# Substitutions in a nanobody designed against a Janthinobacterium UrcA family protein

The target is a UrcA family protein from Janthinobacterium: MKLVLALLLGLPLLAGAQEKLPADVAKYVENAEMCEHFAGEWDDNDKARQREIIQAIDQSCGAAQRQLKRLHVKYARQPAIKKVIAAHANDAVMSFRIQGKRG

The starting binder is a nanobody (VHH): QVQLQESGGGLVQAGGSLRLSCAASGYTDGIKFMGWYRQAPGKEREFVAAIILSVFIYYADSVKGRFTISRDNAKNTVYLQMNSLKPEDTAVYYCAAILSPDDDEDYWGQGTQVTVSS

Computed backbone of the complex, before any changes:
């Protein structure tokens, strides 16, 4: 999928998250960071790139939002992991949580 | 499988306003992107504004602060409010839609003419 290429080209460092986190939280962090990355990458001049960005946003932001809901409950009593989950609930991911309020 | 129907174009004096509409019909559940492009005579088609996932809004630099895009998800209709129009905004305005990642086709409307007189 086109998202795999985007992960390879622009992904910020994830190494620390992988060492200290359960696998499900590490995957959420990866998706949340991809979501934030692609939400900021619109390209006015390249229709093929625009399509790639739309697909990346749909997949990574959608996955991160679903994971956030699940992981917030699962790790509610593990403060260290709960902090990591909250830290990666960035503005792009959080946009899906308030969709009924956006204009 | 998706049809786009534009409306709201016309002739307006510089400084005036127009509101464009684009209604989507057919298989609309999978629409991930709706937006506007424009093409002036002798120029390449250029991006104007878009809404992705009903959440992420983008504008071309040339229209920021003057144009506002919005979407009515219940009607699968996108609107472009164009204020403070300039002669350089004269173009055919096209609505575009992109469905889920599994569909490689982009869908385009027929275009609506906007003419801004000086």
């Amino acid at each position: 999928m086109k998202l795999v290429l985007a992960l390879l080209l622009g992904l910020p460092l994830l190494a620390g998250a992988q060492e200290k986190l359960p696998a499900d939280v590490a995957k959420y962090v990866e998706n949340a960071e991809m979501c934030e990355h692609f939400a900021g990458e619109w390209d006015d001049n390249d229709k093929a790139r625009q399509r790639e960005i739309i697909q990346a946003i749909d997949q990574s932001c959608g996955a991160a939002q679903r994971q956030l809901k699940r992981l917030h409950v699962k790790y509610a009593r593990q403060p260290a992991i709960k902090k990591v989950i909250a830290a990666h609930a960035n503005d792009a991911v959080m946009s899906f949580r308030i969709q009924g309020k956006r204009g | 499988q998706v049809q786009l129907q534009e409306s709201g174009g016309g002739l307006v004096q510089a400084g005036g306003s127009l509101r464009l509409s684009c209604a989507a019909s057919g298989y609309t559940d999978g629409i991930k992107f709706m937006g506007w492009y424009r093409q002036a005579p002798g120029k390449e088609r250029e991006f104007v504004a878009a809404i992705i996932l009903s959440v992420f809004i983008y504008y071309a630099d040339s229209v920021k602060g003057r144009f506002t895009i919005s979407r009515d998800n219940a009607k699968n209709t996108v609107y472009l409010q164009m204020n403070s129009l300039k002669p350089e905004d004269t173009a055919v305005y096209y609505c575009a839609a992109i469905l889920s990642p599994d569909d490689d086709e982009d869908y385009w409307g027929q275009g609506t003419q906007v003419t801004v007189s000086s």

The site includes a helical stretch of the target from K47 to C61, the neighbouring segment from F38 to D44, and a helix and loop running from A92 to R102. Numbering is sequential along each chain rather than by an antibody scheme. All structures and outcomes are computed predictions, not laboratory measurements.

## 1. V55→L

Against the starting design, V55→L in CDR2 is predicted to give a poorer binder. Leucine lengthens the hydrophobic side chain, but neither design can be placed reliably on the target, so no contact explains the decline. V55 stays.

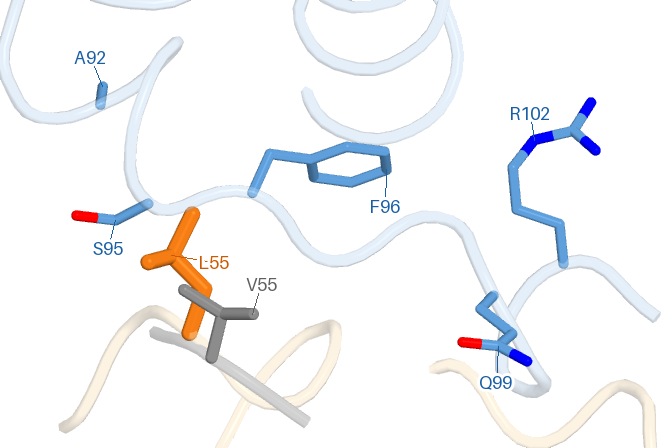
V55→L is shown with target A92, S95 and F96, the old side chain in gray, the new one in orange and target residues in blue. Only one of the repeated predictions is pictured each time, with dashes for its possible hydrogen bonds; the description keeps to bonds found in a majority of the models.

## 2. F56→S and P101→E

The variant bearing F56→S in CDR2 and P101→E in CDR3 is predicted to underperform the starting design. An aromatic ring gives way to a small polar group, and a rigid proline to a flexible acid. The pose remains uncertain and the two effects cannot be separated. Neither substitution is kept.

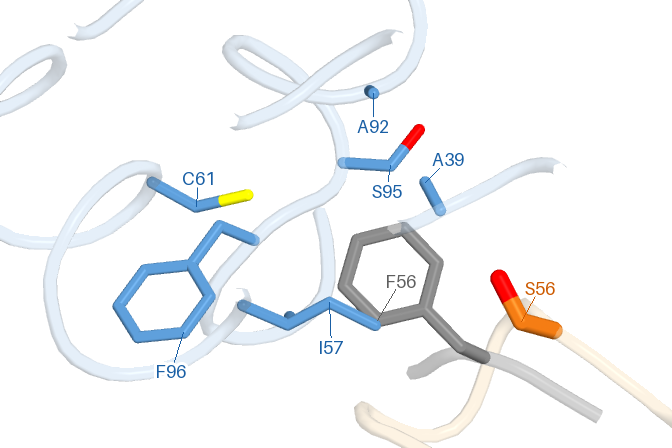
F56→S is shown with target A39, I57, C61 and F96.

## 3. L53→H and Y58→M

With L53→H and Y58→M, both in CDR2, the modelled interaction is about the same. Binder position 53 becomes more polar and position 58 loses its ring, still without a dependable pose to interpret. The starting design remains the best design so far.

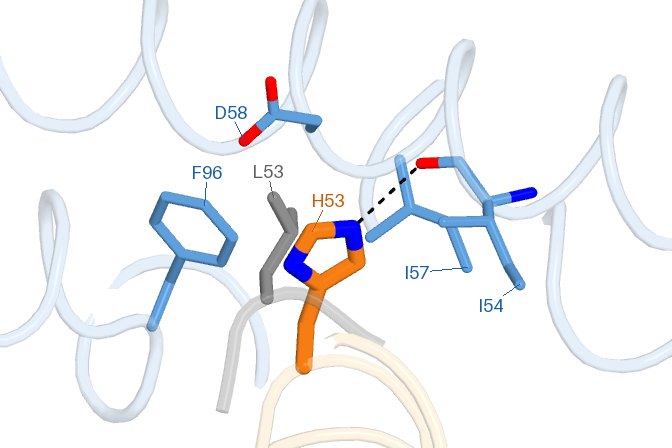
L53→H is shown with target I54, I57, D58 and F96.

## 4. L53→G and S54→G

Against the starting design, L53→G and S54→G in CDR2 are predicted to give a better binder. A defined pose emerges, in which binder G53 forms a backbone-to-backbone hydrogen bond with target R97 and binder G54 grazes the same residue. Glycine has no side chain and permits unusual backbone angles, which plausibly lets CDR2 lie against the target's loop. Both substitutions are carried forward.

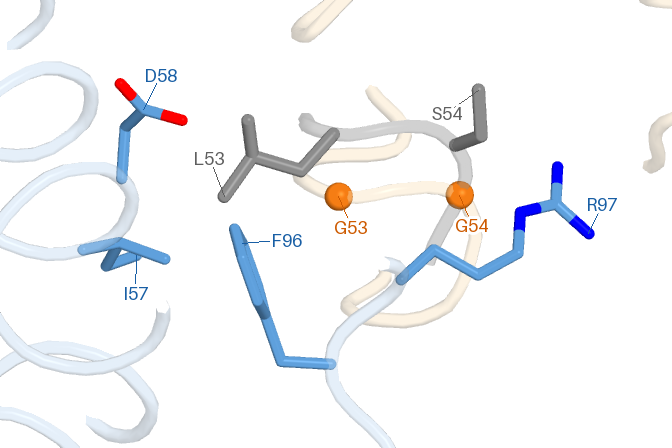
L53→G and S54→G are shown with target I57, D58, F96 and R97.

## 5. E105→Y

The variant bearing E105→Y in CDR3 is predicted to fall behind the best design so far. Binder E105 brushes target R51, whereas the tyrosine finds no lasting partner, and the salt bridge from binder D104 to R51 disappears. Removing negative charge near an arginine may contribute, although these contacts do not establish the cause. E105 stays.

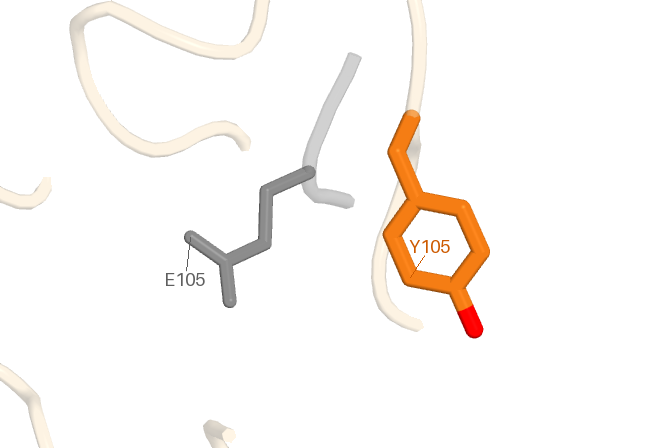
E105→Y is shown with no target residue near enough to draw.

## 6. D103→P and E105→Y

With D103→P and E105→Y in CDR3, the predicted interaction is weakened. Binder D103 has no persistent contact, its replacement only skims target R51, and Y105 again finds no partner. Binder P101 leaves target I54, and binder D104 loses its salt bridge to R51. The proline does not rescue the tyrosine variant, and both substitutions are dropped.

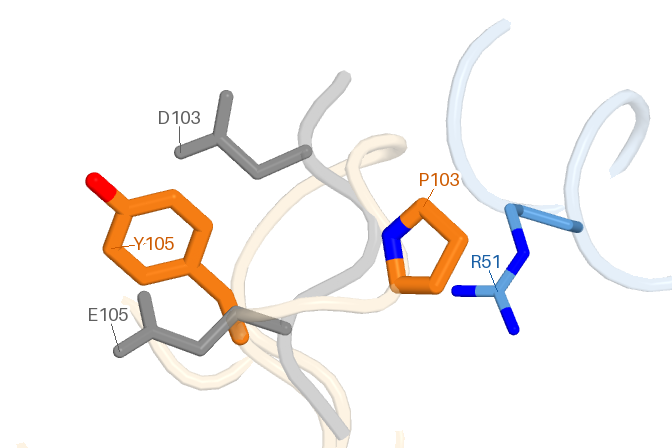
D103→P and E105→Y are shown with target R51, the old binder overlaid on the new pose.

## 7. G30→L

Against the best design so far, G30→L in CDR1 is predicted to leave binding essentially unchanged. The glycine's marginal contact with target Q99 goes, while binder V55 comes to rest against target R97. The salt bridge from binder D104 to target R51 is lost again, this time without a net penalty, which suggests it is not essential. G30 stays.

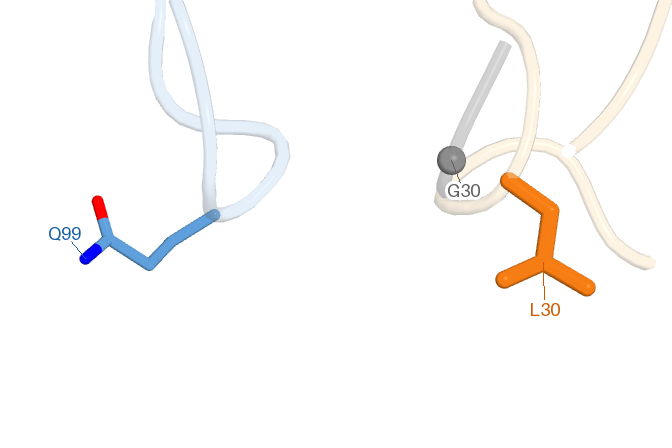
G30→L is shown with target Q99.

## 8. G53→A and E105→R

The variant bearing G53→A in CDR2 and E105→R in CDR3 is predicted to perform like the best design so far. Binder position 53 exchanges its backbone hydrogen bond to target R97 for packing against target F96, so a methyl group appears to fit.

Binder R105 grazes target R51 as the glutamate does, while binder I98 gains contact with R51 and binder D104 loses its salt bridge. Tolerance of this charge reversal argues against a simple need for an acid at position 105, though the substitutions may offset each other. Neither is kept.

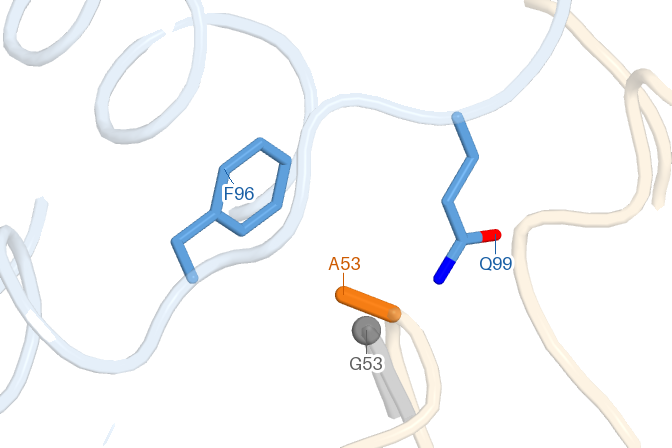
G53→A is shown with target F96 and Q99.

## 9. V55→A and P101→T

With V55→A in CDR2 and P101→T in CDR3, the predicted interaction is reinforced. Alanine preserves the valine's contact with target S95. Threonine gives up the proline's contacts with target I54 and Q55, binder K32 now meets I54, and the salt bridge from binder D104 to target R51 is lost. Releasing the proline may let the loops settle differently around the helix, but neither substitution is tested alone. Both are carried forward.

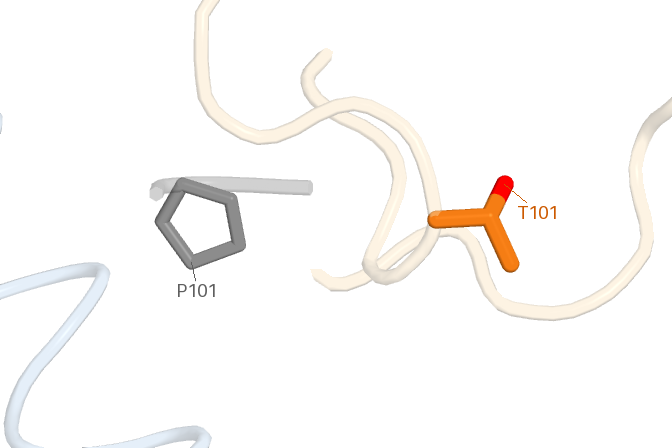
P101→T is shown with the old binder overlaid on the new pose and no target residue near enough to draw.

## 10. F33→L

Against the best design so far, F33→L in CDR1 is predicted to give a much poorer binder. Leucine still touches target I54, but neighbouring binder K32 no longer does. A flat ring may cover I54 and support CDR1 in a way that a branched aliphatic side chain cannot. F33 stays.

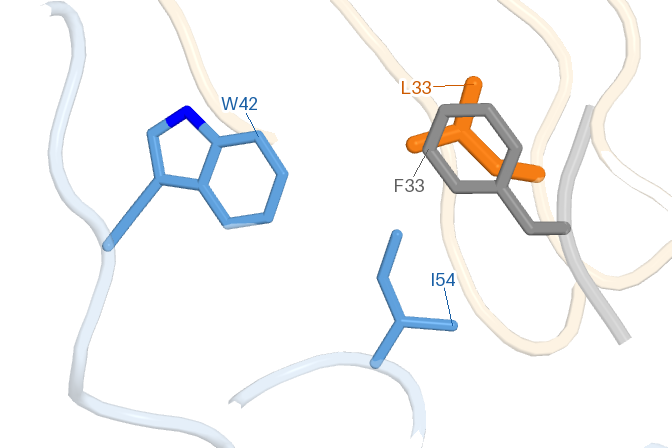
F33→L is shown with target W42 and I54.

## 11. F33→H and I52→V

The variant bearing F33→H in CDR1 and I52→V in CDR2 is predicted to roughly match the best design so far. Histidine, also a flat ring, retains contact with target I54 and reaches target D58. Valine holds target I54 and I57 but loses W42, and binder K32 leaves I54. The gains and losses may cancel, and the pair is not adopted.

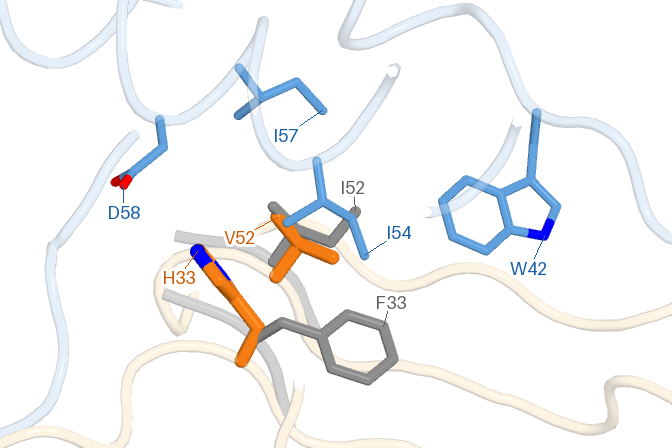
I52→V and F33→H are shown with target W42, I54, I57 and D58.

## 12. S100→M

With S100→M in CDR3, the predicted interaction is severely undermined. The serine's hydrogen bond to target D58 is replaced by methionine packing against target I54 and Q55. Binder F56 gains contact with target S95, while binder K32 loses I54. The added hydrophobic contact apparently cannot make up for a small polar residue beside the aspartate. S100 stays.

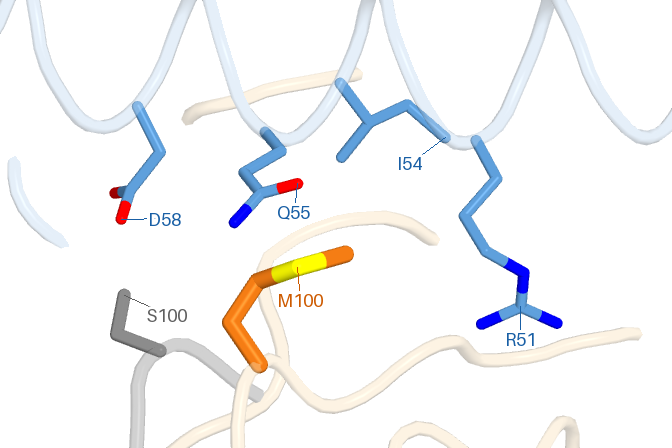
S100→M is shown with target R51, I54, Q55 and D58.

## 13. I52→Y and S100→Y

Against the best design so far, I52→Y in CDR2 and S100→Y in CDR3 are predicted to give a far poorer binder. Binder Y52 lies against target I54, I57 and F96, losing W42, and hydrogen-bonds to the backbone of I54 and D58 and to the D58 side chain. Binder position 100 trades its bond to D58 for contact with target I98, and framework Y37 meets target Q50.

The new contacts do not explain so large a decline, though crowding by the large rings is possible. Both substitutions are dropped.

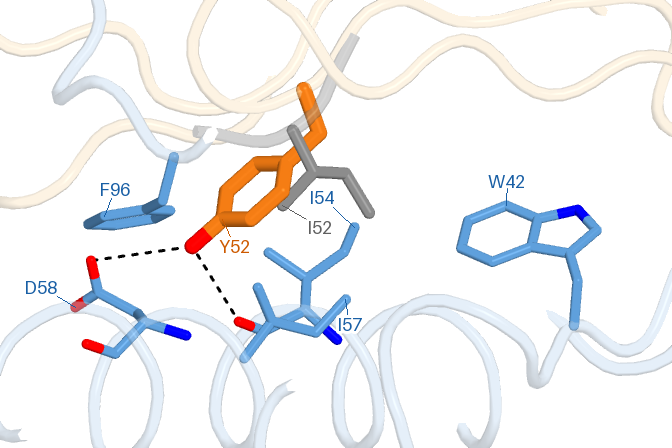
I52→Y is shown with target W42, I54, I57, D58 and F96.

## 14. G53→K and Y58→L

The variant bearing G53→K and Y58→L in CDR2 is predicted to fall far short of the best design so far. Beforehand, binder G53 bonds to the backbone of target R97, and binder Y58 rests on target W42 while bonding to the backbone of target A39. Afterwards, the binder cannot be placed reliably. Lysine may obstruct the loop's close approach, leucine may be an inadequate replacement for the ring, or both. Neither is kept.

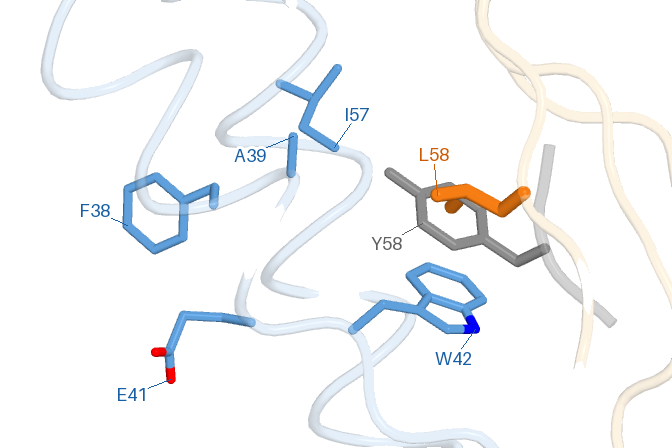
Y58→L is shown with target F38, A39, E41, W42 and I57.

## 15. I31→L and S100→F

With I31→L in CDR1 and S100→F in CDR3, the modelled interaction is greatly weakened. Binder position 31 only brushes target I98 in either form. Phenylalanine covers target I54, Q55 and D58 but cannot make the serine's hydrogen bond, and binder K32 shifts from target I54 to target I98. The resemblance to S100→M points to bulk at position 100 as the likelier cause. Both substitutions are dropped.

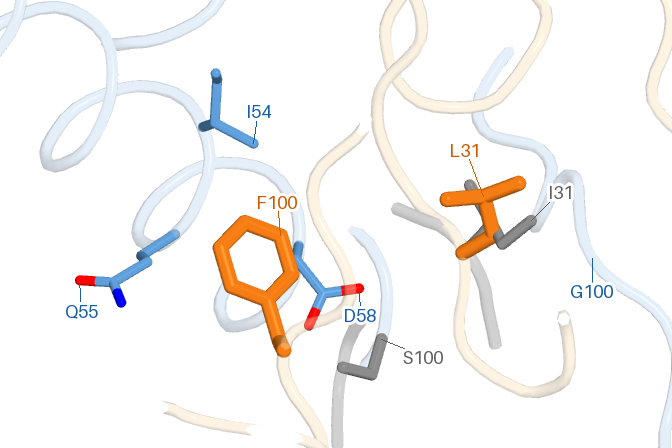
S100→F and I31→L are shown with target I54, Q55, D58 and G100.

## 16. I52→V

Against the best design so far, I52→V alone is predicted to give a better binder. This CDR2 residue touches target W42, I54 and I57 both before and after, so the contacts do not explain the gain, although the shorter side chain may fit more comfortably. The result suggests that F33→H offsets this benefit in variant 11. V52 is carried forward.

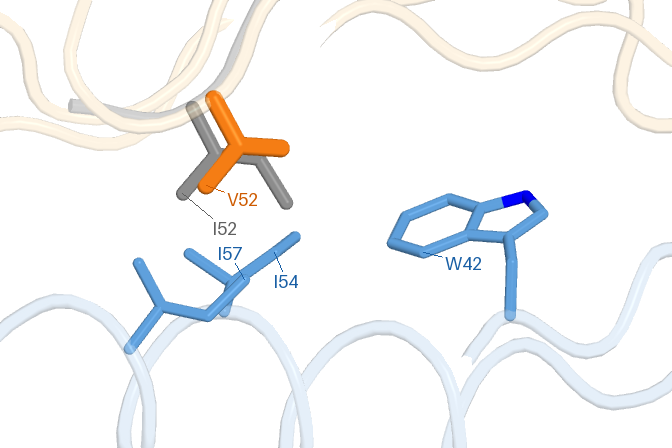
I52→V is shown with target W42, I54 and I57.

## 17. K32→L and Y58→F

The variant bearing K32→L in CDR1 and Y58→F in CDR2 is predicted to outperform the best design so far. Leucine forfeits the lysine's salt bridge with target D58, but stays against I54 and D58 and extends to target F96 and I98. Phenylalanine loses the hydrogen bond to the backbone of target A39 and nestles against target A39, G40, E41, W42 and I57.

Target W42 gains contact with binder F33 and loses binder F47 and V52, while binder I98 leaves target I54. Both substitutions exchange a polar bond for broader packing, which probably suits this hydrophobic surface, but their separate contributions are unknown. Both are carried forward.

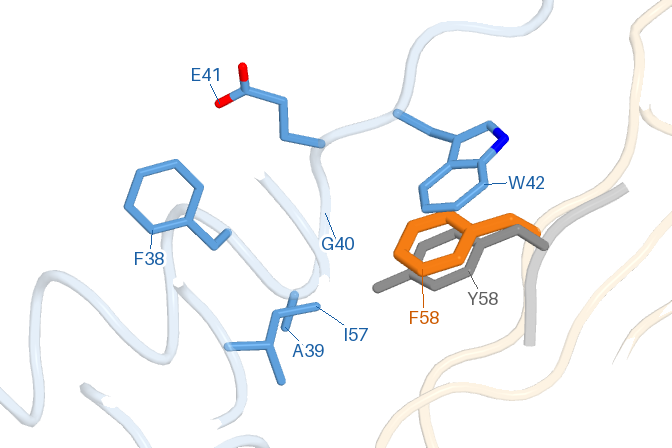
Y58→F is shown with target A39, G40, E41, W42 and I57.

## 18. G30→L and F58→W

With G30→L in CDR1 and F58→W in CDR2, the predicted interaction is strongly undermined. Leucine presses against target I98, Q99 and G100, which the glycine only skims. Tryptophan bonds to the backbone of target A39 and keeps W42 and I57, but no longer covers G40 and E41. Binder F47 meets target D44, and binder D103 gains a backbone hydrogen bond with target R51.

However, backbone-to-backbone bonds break between binder I31 and target Q99, and between binder G54 and target R97. The added bulk may push the binder off the target's loop. G30→L is neutral in variant 7, which casts suspicion on the tryptophan, although that test uses an earlier design. Neither substitution is kept.

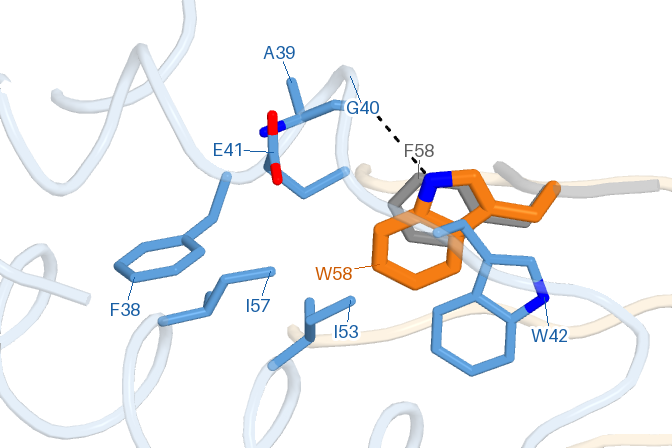
F58→W is shown with target A39, G40, E41, W42 and I57.

## The best design and what the target favors

The best design overall is variant 17: QVQLQESGGGLVQAGGSLRLSCAASGYTDGILFMGWYRQAPGKEREFVAAIVGGAFIFYADSVKGRFTISRDNAKNTVYLQMNSLKPEDTAVYYCAAILSTDDDEDYWGQGTQVTVSS

It carries K32→L, I52→V, L53→G, S54→G, V55→A, Y58→F and P101→T. It is predicted to bind far better than the starting design, and its interface is modelled with confidence.

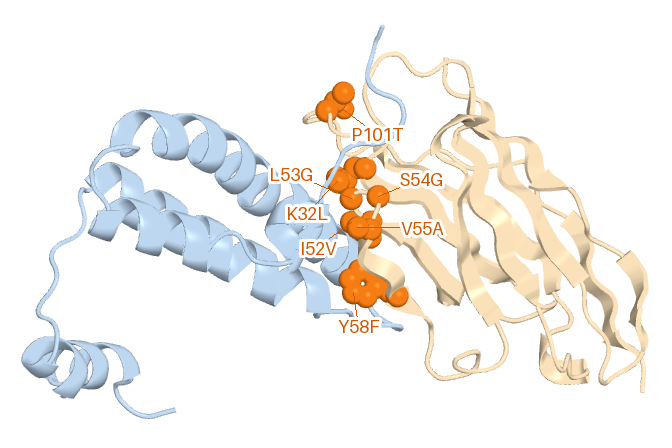
The final complex is shown with the target in pale blue, the binder in pale orange and side chains that differ from the start as orange spheres.

The predictions favor closely fitted hydrophobic side chains over target W42, I54, I57 and F96. The binder supplies leucine at 32, valine at 52 and phenylalanine at 33, 56 and 58. Along the target's loop, they favor backbone pairing, with binder glycines 53 and 54 bonded to target R97 and binder I31 to target Q99. Alanine at binder position 55 and threonine at 101 are favored as a pair. At the polar edge, binder D106 forms salt bridges with target K47 and R51, and binder Y37 hydrogen-bonds to target Q50, though no variant tests either position.

Binder position 100 fares best as a small serine. In the final model it touches target I98 instead of bonding to D58, so its size may matter more than that bond. The predictions disfavor large residues there and leucine at binder position 33. On the less direct evidence of paired substitutions, they also argue against tyrosine at 52, lysine at 53, and leucine or tryptophan at 58.